# Editing a nanobody against nucleoid-associated protein ENG98_00185

The target is the bacterial nucleoid-associated protein ENG98_00185.

Target sequence: MPKDMRQLMQQAQQMQTELQQAQAELADKTYEGTAGGGVVKATVKGSGQLVAVSFDPSVLDPEDPEMAGDLVVAAVNQAMATAADEASSAMGGLAGGMDLGGLLG

Starting nanobody, numbered sequentially rather than by an antibody scheme: QLQLVESGGGLVQPGGSLRLSCEASGFTVSSYDMYWYRQAPGKQRELVAFILANGRTWYADSVKGRFTISRDNAKNTVYLQMNSLRPEDTAIYYCAKDTDHRGPGEMYWGKGTPVTVSS

Modelled complex:
Amino acid sequence: MPKDMRQLMQQAQQMQTELQQAQAELADKTYEGTAGGGVVKATVKGSGQLVAVSFDPSVLDPEDPEMAGDLVVAAVNQAMATAADEASSAMGGLAGGMDLGGLLG
Amino acid sequence: QLQLVESGGGLVQPGGSLRLSCEASGFTVSSYDMYWYRQAPGKQRELVAFILANGRTWYADSVKGRFTISRDNAKNTVYLQMNSLRPEDTAIYYCAKDTDHRGPGEMYWGKGTPVTVSS
Repeated sequence: MPKDMRQLMQQAQQMQTELQQAQAELADKTYEGTAGGGVVKATVKGSGQLVAVSFDPSVLDPEDPEMAGDLVVAAVNQAMATAADEASSAMGGLAGGMDLGGLLG
Repeated sequence: QLQLVESGGGLVQPGGSLRLSCEASGFTVSSYDMYWYRQAPGKQRELVAFILANGRTWYADSVKGRFTISRDNAKNTVYLQMNSLRPEDTAIYYCAKDTDHRGPGEMYWGKGTPVTVSS
């Protein structure tokens, strides 16, 4: 390869490595969501794995078990939305900092 | 602009009733989880009741059976019907809206309406 093409390919490999590392780091981060003003909290990983759910005992009513379920859904969805927003910001920042013009040109 | 305006508070004797209103503007109340909180003098703000977007309701043990949360979608208003009031219900009552189920524990707050239960 010409020397300038070799440098462009090295920059592309560097970008690919950084993107893969960023994706791995984001997948392992945890994010919290809440529902019912904090009576239910959920923790998810950026990978989508649900890690934990915690309850204030006041929301655990044997006569109304569906309430706890509805709150878990809301808390998990909030945590997942936070994770998606953080992933978009991190990947946008990484891509914006990389020089793609030499590779695409 | 998003606003929550509470009204209906006042002075009432023990055993009496009050109906609080929370008129919302800038969003549709039926699309969000809506909350009533209260803060007694010298105490932390505490959750009293909520109504989820799907219509499910919840009440703190201290008010269960005495308070009823509801909404009127045509008036874009959330209500708290408070019956069998006790001196320990004395507080400033706040209406709150969840911030689109994003971010932990963030809410939009009204300015509050005071309730005093006293002989």

Every structure and change in binding described here is a computational prediction, unconfirmed by measurement.

## Round 1: Tyr35Ser, Pro104Arg and Gly105Val

Together, Tyr35Ser, Pro104Arg and Gly105Val appear beneficial to predicted binding, and the variant becomes the working design. In CDR1, the first binding loop, Tyr35 lies against target Gly36, whereas the smaller serine only grazes target Gly37. In CDR3, Val105 trades glycine's backbone hydrogen bond to target Thr34 for packing against Thr34 and Lys41. Position 104 stays marginal.

Binder Asp33 and Tyr37 gain hydrogen bonds to the backbone of target Gly36 and Gly37, respectively, while binder Arg102 loses its salt bridge to target Asp85. Less bulk may let the target's glycine-rich loop settle closer, but no single edit can take the credit.

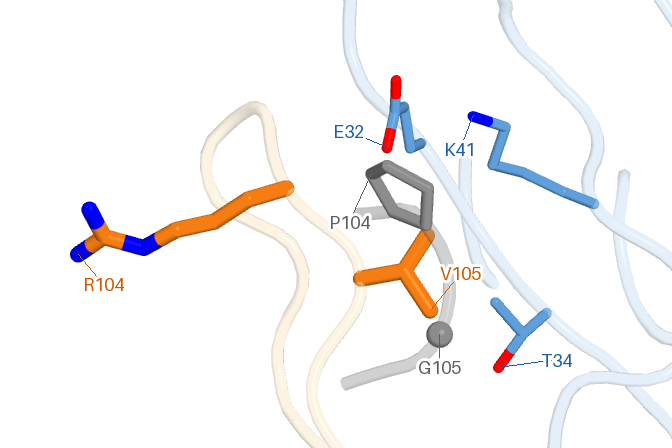
Gly105Val and Pro104Arg near target Glu32, Thr34 and Lys41, with the old binder laid onto the new pose, old side chains gray, new ones orange and target residues blue. Only one of the repeated predictions is pictured each time, with dashes for its possible hydrogen bonds; the text follows the consensus of the predictions, so the two can differ.

## Round 2: Trp58Asn

Once Trp58Asn is introduced, the predicted interaction weakens, so the working design keeps tryptophan. This CDR2 residue rests against target Val59, and the variant cannot be placed with confidence. A small, polar asparagine probably cannot replace the ring's broad nonpolar surface.

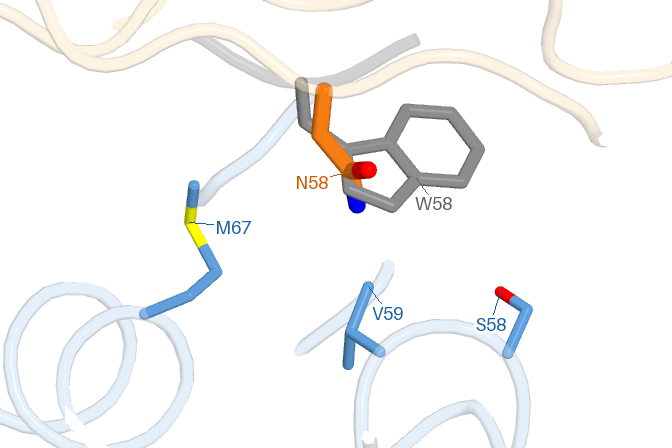
Trp58Asn beside target Ser58, Val59 and Met67.

## Round 3: His101Ser

With His101Ser, predicted engagement is comparable to that of the working design, which stays unchanged. Neither residue holds a steady target contact from this CDR3 position. Binder Asp98 gains a hydrogen bond to the backbone of target Gly36, without evident benefit.

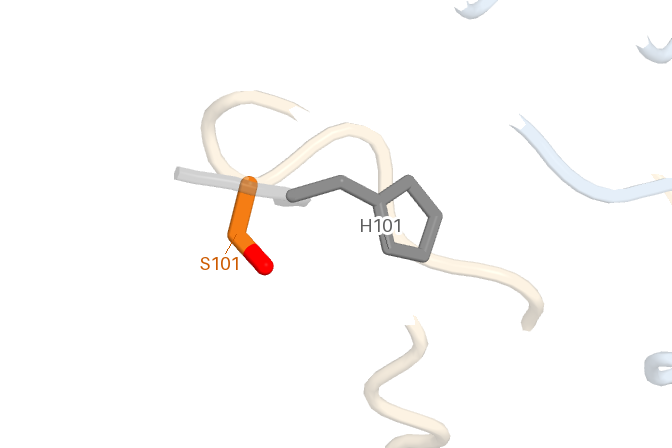
His101Ser, with the old binder laid onto the new pose and no target residue near enough to draw.

## Round 4: Leu52Phe, Arg104Lys and Val105Ala

Leu52Phe, Arg104Lys and Val105Ala appear strongly detrimental to predicted binding and are dropped. In the working design, CDR2's Leu52 sits against target Asp70 and Leu71, Val105 against target Thr34 and Lys41, and Arg104 just brushes target Glu32. The variant has no reliable pose. Phenylalanine may crowd the target helix while alanine removes packing, but their effects cannot be separated.

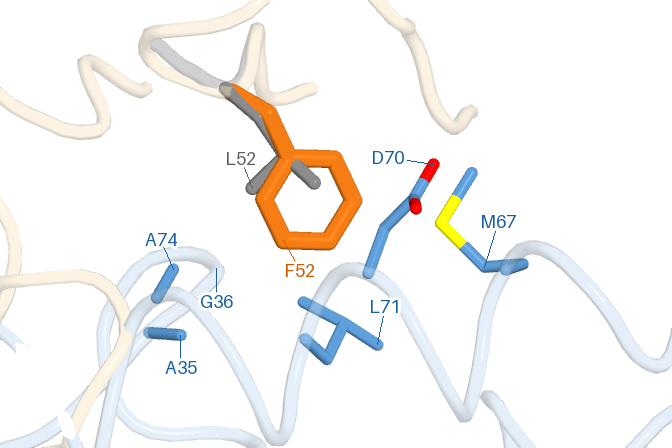
Leu52Phe laid onto the earlier pose, near target Met67, Asp70, Leu71 and Ala74.

## Round 5: Leu52Val

Once Leu52Val is introduced, the modelled interaction weakens, and leucine stays. No dependable pose emerges. Valine is also hydrophobic but shorter, so it may fail to reach target Asp70 and Leu71. Nonpolar character alone seems insufficient here.

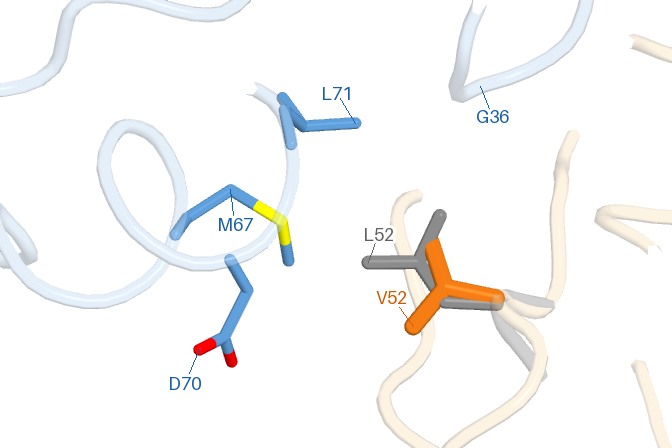
Leu52Val laid onto the earlier pose, near target Gly36, Met67, Asp70 and Leu71.

## Round 6: Leu52Phe, Arg102Ile and Met107Thr

With Leu52Phe, Arg102Ile and Met107Thr, predicted engagement falls far below that of the working design, which is retained. In CDR3, Arg102 forms a salt bridge with target Glu86, which isoleucine cannot make, and Met107 covers target Gly37. The variant's placement is uncertain. Leu52Phe is now common to two large losses, making it suspect, though neither round isolates it.

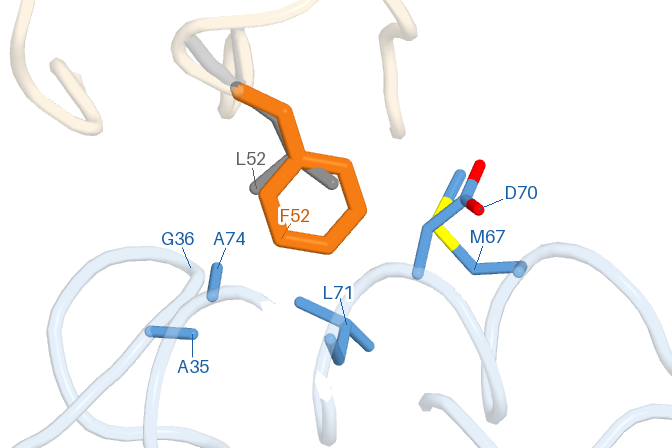
Leu52Phe superimposed on the earlier pose, with target Ala35, Gly36, Met67, Asp70 and Leu71.

## Round 7: Arg56Asn

Arg56Asn appears detrimental to predicted binding and is not kept. From CDR2, Arg56 forms salt bridges with target Asp64, Glu66 and Asp70 and lies along Met67. The variant yields no trustworthy pose, but a short, neutral asparagine presumably lacks both the reach and the charge for this acidic patch.

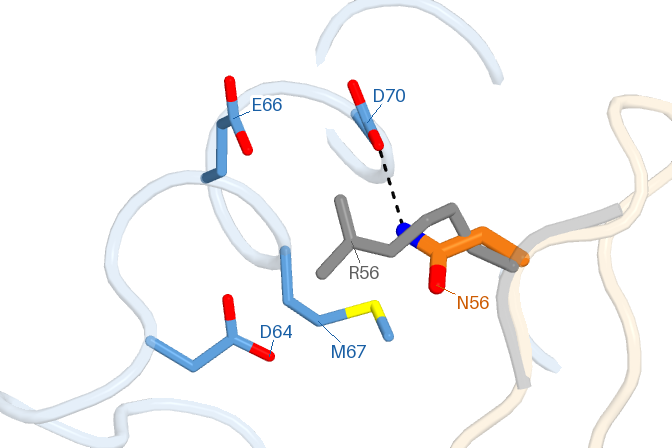
Arg56Asn beside target Asp64, Glu66, Met67 and Asp70.

## Round 8: Asp33Lys, Leu52Ile and Gly103Asp

Once Asp33Lys, Leu52Ile and Gly103Asp are introduced, the predicted interaction weakens sharply, and all are discarded. Binder Asp33 touches target Ala35 and hydrogen-bonds to the backbone of Gly36, an acceptor role that a lysine side chain cannot fill. Isoleucine changes the shape facing target Leu71, and Asp103 could bring like charge near target Glu32. Without a credible pose, any of these might be responsible.

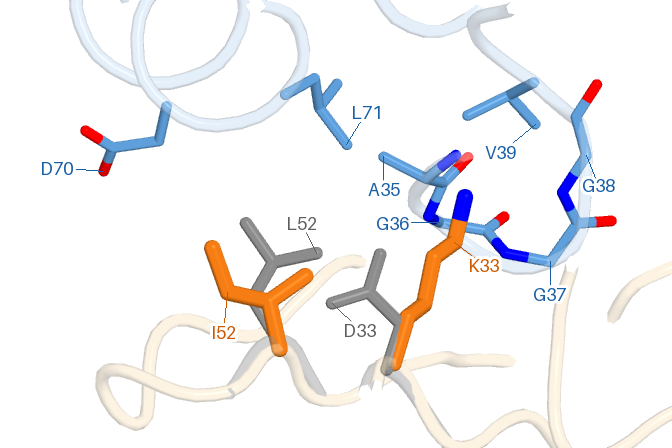
Asp33Lys and Leu52Ile laid onto the earlier pose, near target Ala35 through Val39, Asp70 and Leu71.

## Round 9: Phe50Gln

Phe50Gln greatly reduces predicted engagement, so the working design keeps phenylalanine. This CDR2 ring nestles among target Gly36, Val39, Val59, Met67 and Leu71. The variant cannot be positioned reliably, and polar glutamine is probably a poor match for such a hydrophobic cluster.

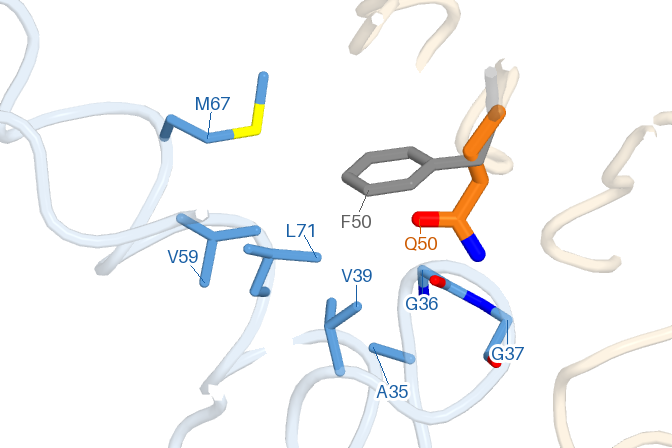
Phe50Gln laid onto the earlier pose, among target Gly36, Val39, Val59, Met67 and Leu71.

## Round 10: Asp100Gly

Asp100Gly appears beneficial to predicted binding and enters the working design. The CDR3 aspartate only skims target Thr82, and glycine's own contacts are faint too. The gains come from its neighbours: Asp98 packs against target Ala35, Arg102 against target Tyr31, and His101 forms a backbone-to-backbone hydrogen bond with target Glu32. Removing the side chain plausibly lets the loop lie along the target strand.

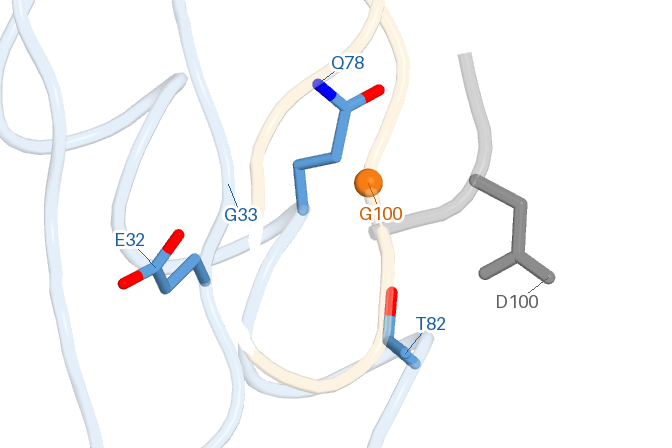
Asp100Gly beside target Glu32, Gly33, Gln78 and Thr82.

## Round 11: Gly100Arg

Once Gly100Arg is introduced, the computed interaction weakens, and glycine stays. Arginine looks productive locally, packing against target Gln78 and Thr82, hydrogen-bonding to Thr82 and forming a salt bridge with Asp85. However, binder Asp98 loses its packing on target Thr34 and its bond to the Ala35 backbone, and binder Leu52 leaves target Asp70. The new contacts seem worth less than those they displace.

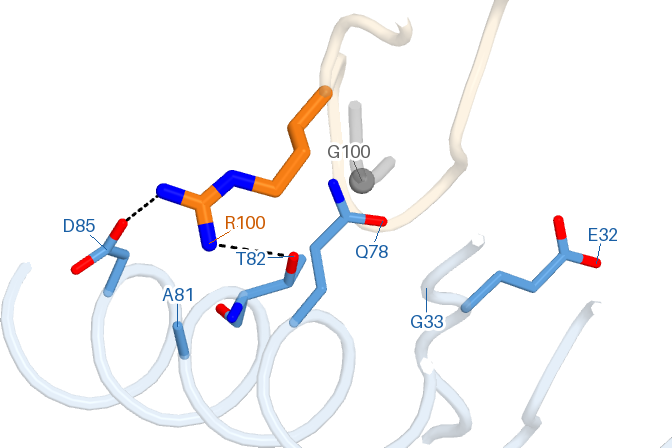
Gly100Arg beside target Glu32, Gln78, Thr82 and Asp85.

## Round 12: Asn54Ser, Thr99His and Gly100Val

With Asn54Ser, Thr99His and Gly100Val, predicted engagement is reduced, and the working design stands. Ser54 lacks asparagine's hydrogen bond to target Asp70, His99 loses the bonds from threonine's backbone to target Thr34 and Gln78, and Val100 hardly meets target Thr82. Binder Asp98 also loses hydrogen bonds to target Thr34 and Ala35. Gains elsewhere, including a backbone bond between binder Gly103 and target Glu32, apparently do not compensate.

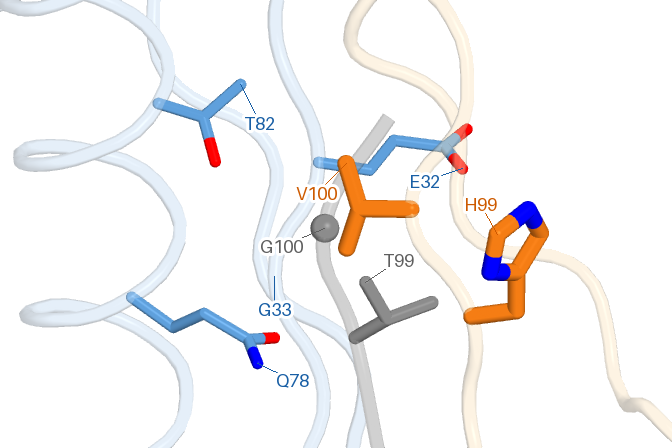
Thr99His and Gly100Val beside target Glu32, Gly33, Gln78 and Thr82.

## Round 13: Thr57Trp, Asp98Tyr and Gly100Gln

Thr57Trp, Asp98Tyr and Gly100Gln appear detrimental to predicted binding and are set aside. Position 57 only grazes target Met67 either way. Asp98 hydrogen-bonds to target Thr34 and the backbone of Ala35, Gly37 and Gly38, and of these bonds tyrosine keeps only that to Gly37. Gln100 adds bonds to target Glu32, Gln78 and Thr82, but binder His101 loses its backbone pairing with Glu32. Again, local gains accompany disruption nearby, though the responsible edit is unclear.

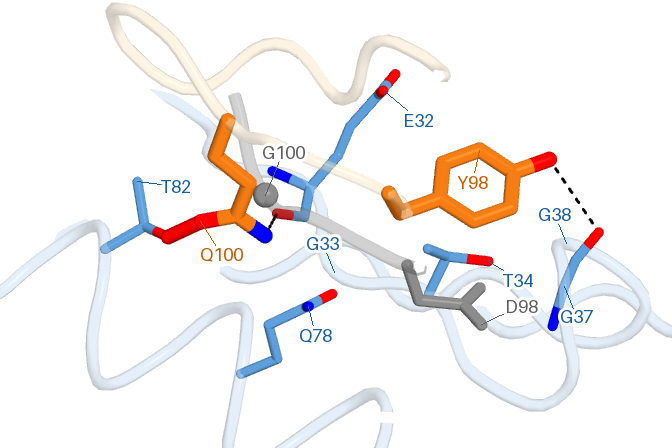
Asp98Tyr and Gly100Gln beside target Glu32, Thr34, Gly37, Gly38, Gln78 and Thr82.

## Round 14: His101Gly

Once His101Gly is introduced, the predicted interaction strengthens, and the edit joins the working design. The backbone bond to target Glu32 persists and binder Leu52 loses its packing against target Asp70, so the contacts do not explain the gain. Since serine made no difference here in an earlier design, glycine's particular backbone freedom may matter more than removal of the ring.

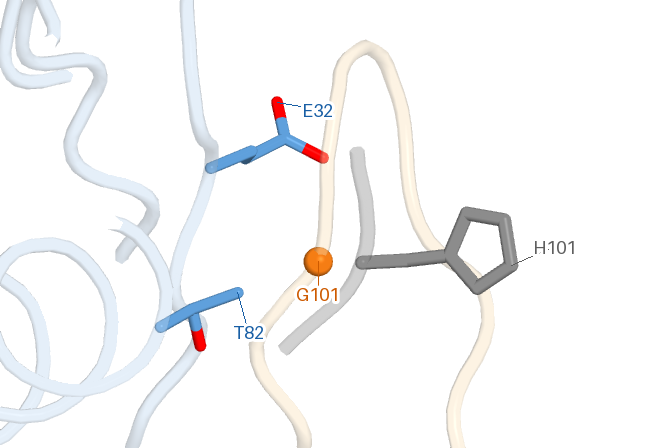
His101Gly beside target Glu32 and Thr82.

## Round 15: Arg102Trp

Arg102Trp lowers predicted engagement relative to the working design and is dropped. Both residues lie against target Lys29 and Tyr31. Tryptophan removes the positive charge close to Lys29, but also the salt bridge to target Glu86, suggesting that the attraction outweighs the repulsion.

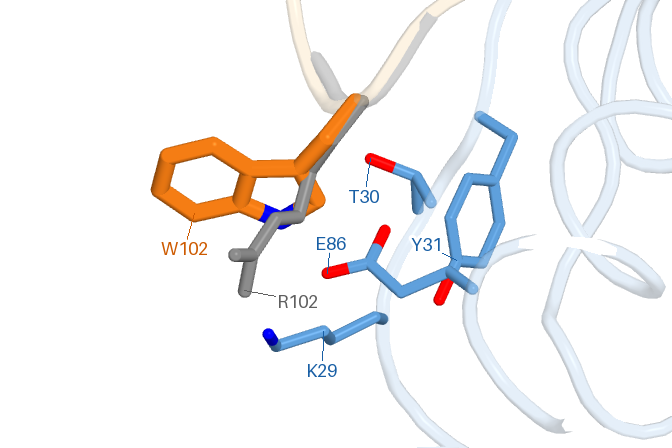
Arg102Trp beside target Lys29, Thr30, Tyr31 and Glu86.

## Round 16: Ala53Val, Thr99Ile and Gly103Arg

Ala53Val, Thr99Ile and Gly103Arg appear severely detrimental to predicted binding, and none is kept. Position 53 makes no lasting contact in either form. Ile99 loses the backbone-mediated bonds to target Thr34 and Gln78, Arg103 loses backbone pairing with target Thr30, and binder Arg102 loses its salt bridge to target Glu86. Side-chain edits can thus cost backbone bonds, probably by reshaping the loop.

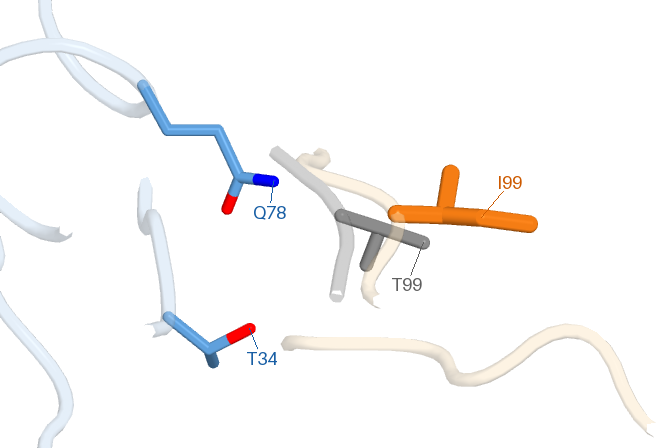
Thr99Ile beside target Thr34 and Gln78.

## Round 17: Tyr32Thr, Asp33Phe and Gly103His

Once Tyr32Thr, Asp33Phe and Gly103His are introduced, the modelled interaction weakens greatly, so the working design is unchanged. No convincing pose is found. Binder Tyr32 only brushes target Gln78, so the likelier costs are Asp33's bond to the target Gly36 backbone and Gly103's pairing with target Thr30. Neither is tested alone.

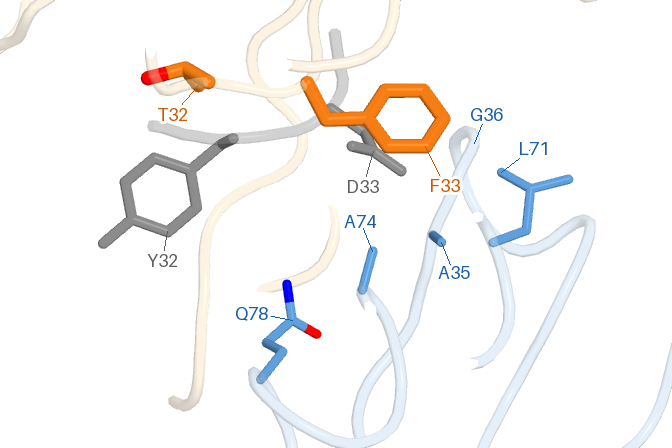
Asp33Phe and Tyr32Thr near target Ala35, Gly36, Leu71, Ala74 and Gln78.

## Round 18: Asp98Asn

With Asp98Asn, predicted engagement drops far below that of the working design, which keeps aspartate. Asparagine still touches target Thr34 and Gly37, but the hydrogen bonds to Thr34 and the backbone of Ala35, Gly37 and Gly38 vanish. Binder Thr99 also loses its bonds to target Thr34. Aspartate and asparagine are nearly the same size, which points to chemistry: a charged carboxylate can probably gather the target loop's backbone NH groups in a way that a neutral amide cannot.

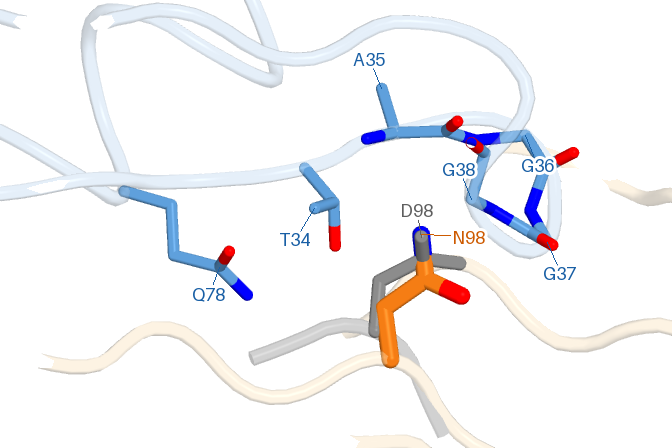
Asp98Asn beside target Thr34 through Gly38 and Gln78.

## The final design

The best design is that of round 14, carrying Tyr35Ser, Asp100Gly, His101Gly, Pro104Arg and Gly105Val. Its predicted binding is far better than the starting nanobody's, and its interface is modelled with moderate confidence.

Final sequence: QLQLVESGGGLVQPGGSLRLSCEASGFTVSSYDMSWYRQAPGKQRELVAFILANGRTWYADSVKGRFTISRDNAKNTVYLQMNSLRPEDTAIYYCAKDTGGRGRVEMYWGKGTPVTVSS

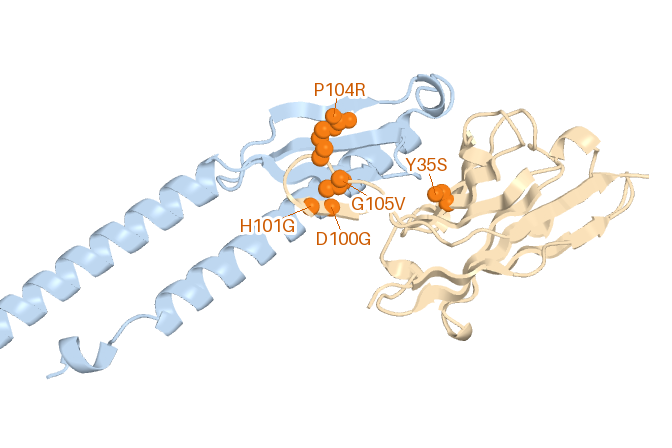
The whole final complex, with the target pale blue, the binder pale orange and side chains that differ from the start as orange spheres.

## What this target wants from a binder

At the target's glycine-rich loop, the predictions favor side chains that hydrogen-bond to backbone. Binder Asp98 is the clearest case, supported by Asp33 and Tyr37. Ser35, Arg104 and Val105 are favored as a set, with their individual contributions unresolved.

On the hydrophobic surface around target Val59, Met67 and Leu71, they favor aromatic residues at binder positions 50 and 58 and leucine at 52. Arginine suits the acidic patches, with binder Arg56 meeting target Asp64 and Asp70 and binder Arg102 meeting target Glu86.

Along the target strand from Thr30 to Thr34, they favor a CDR3 that pairs through its backbone, with glycine at 100 and 101 and, less certainly, Thr99 and Gly103 retained. They argue against neutralizing binder Asp98, Arg56 or Arg102, replacing the CDR2 aromatics with polar amides, shortening Leu52, or adding bulk at position 100, even when that bulk makes contacts of its own.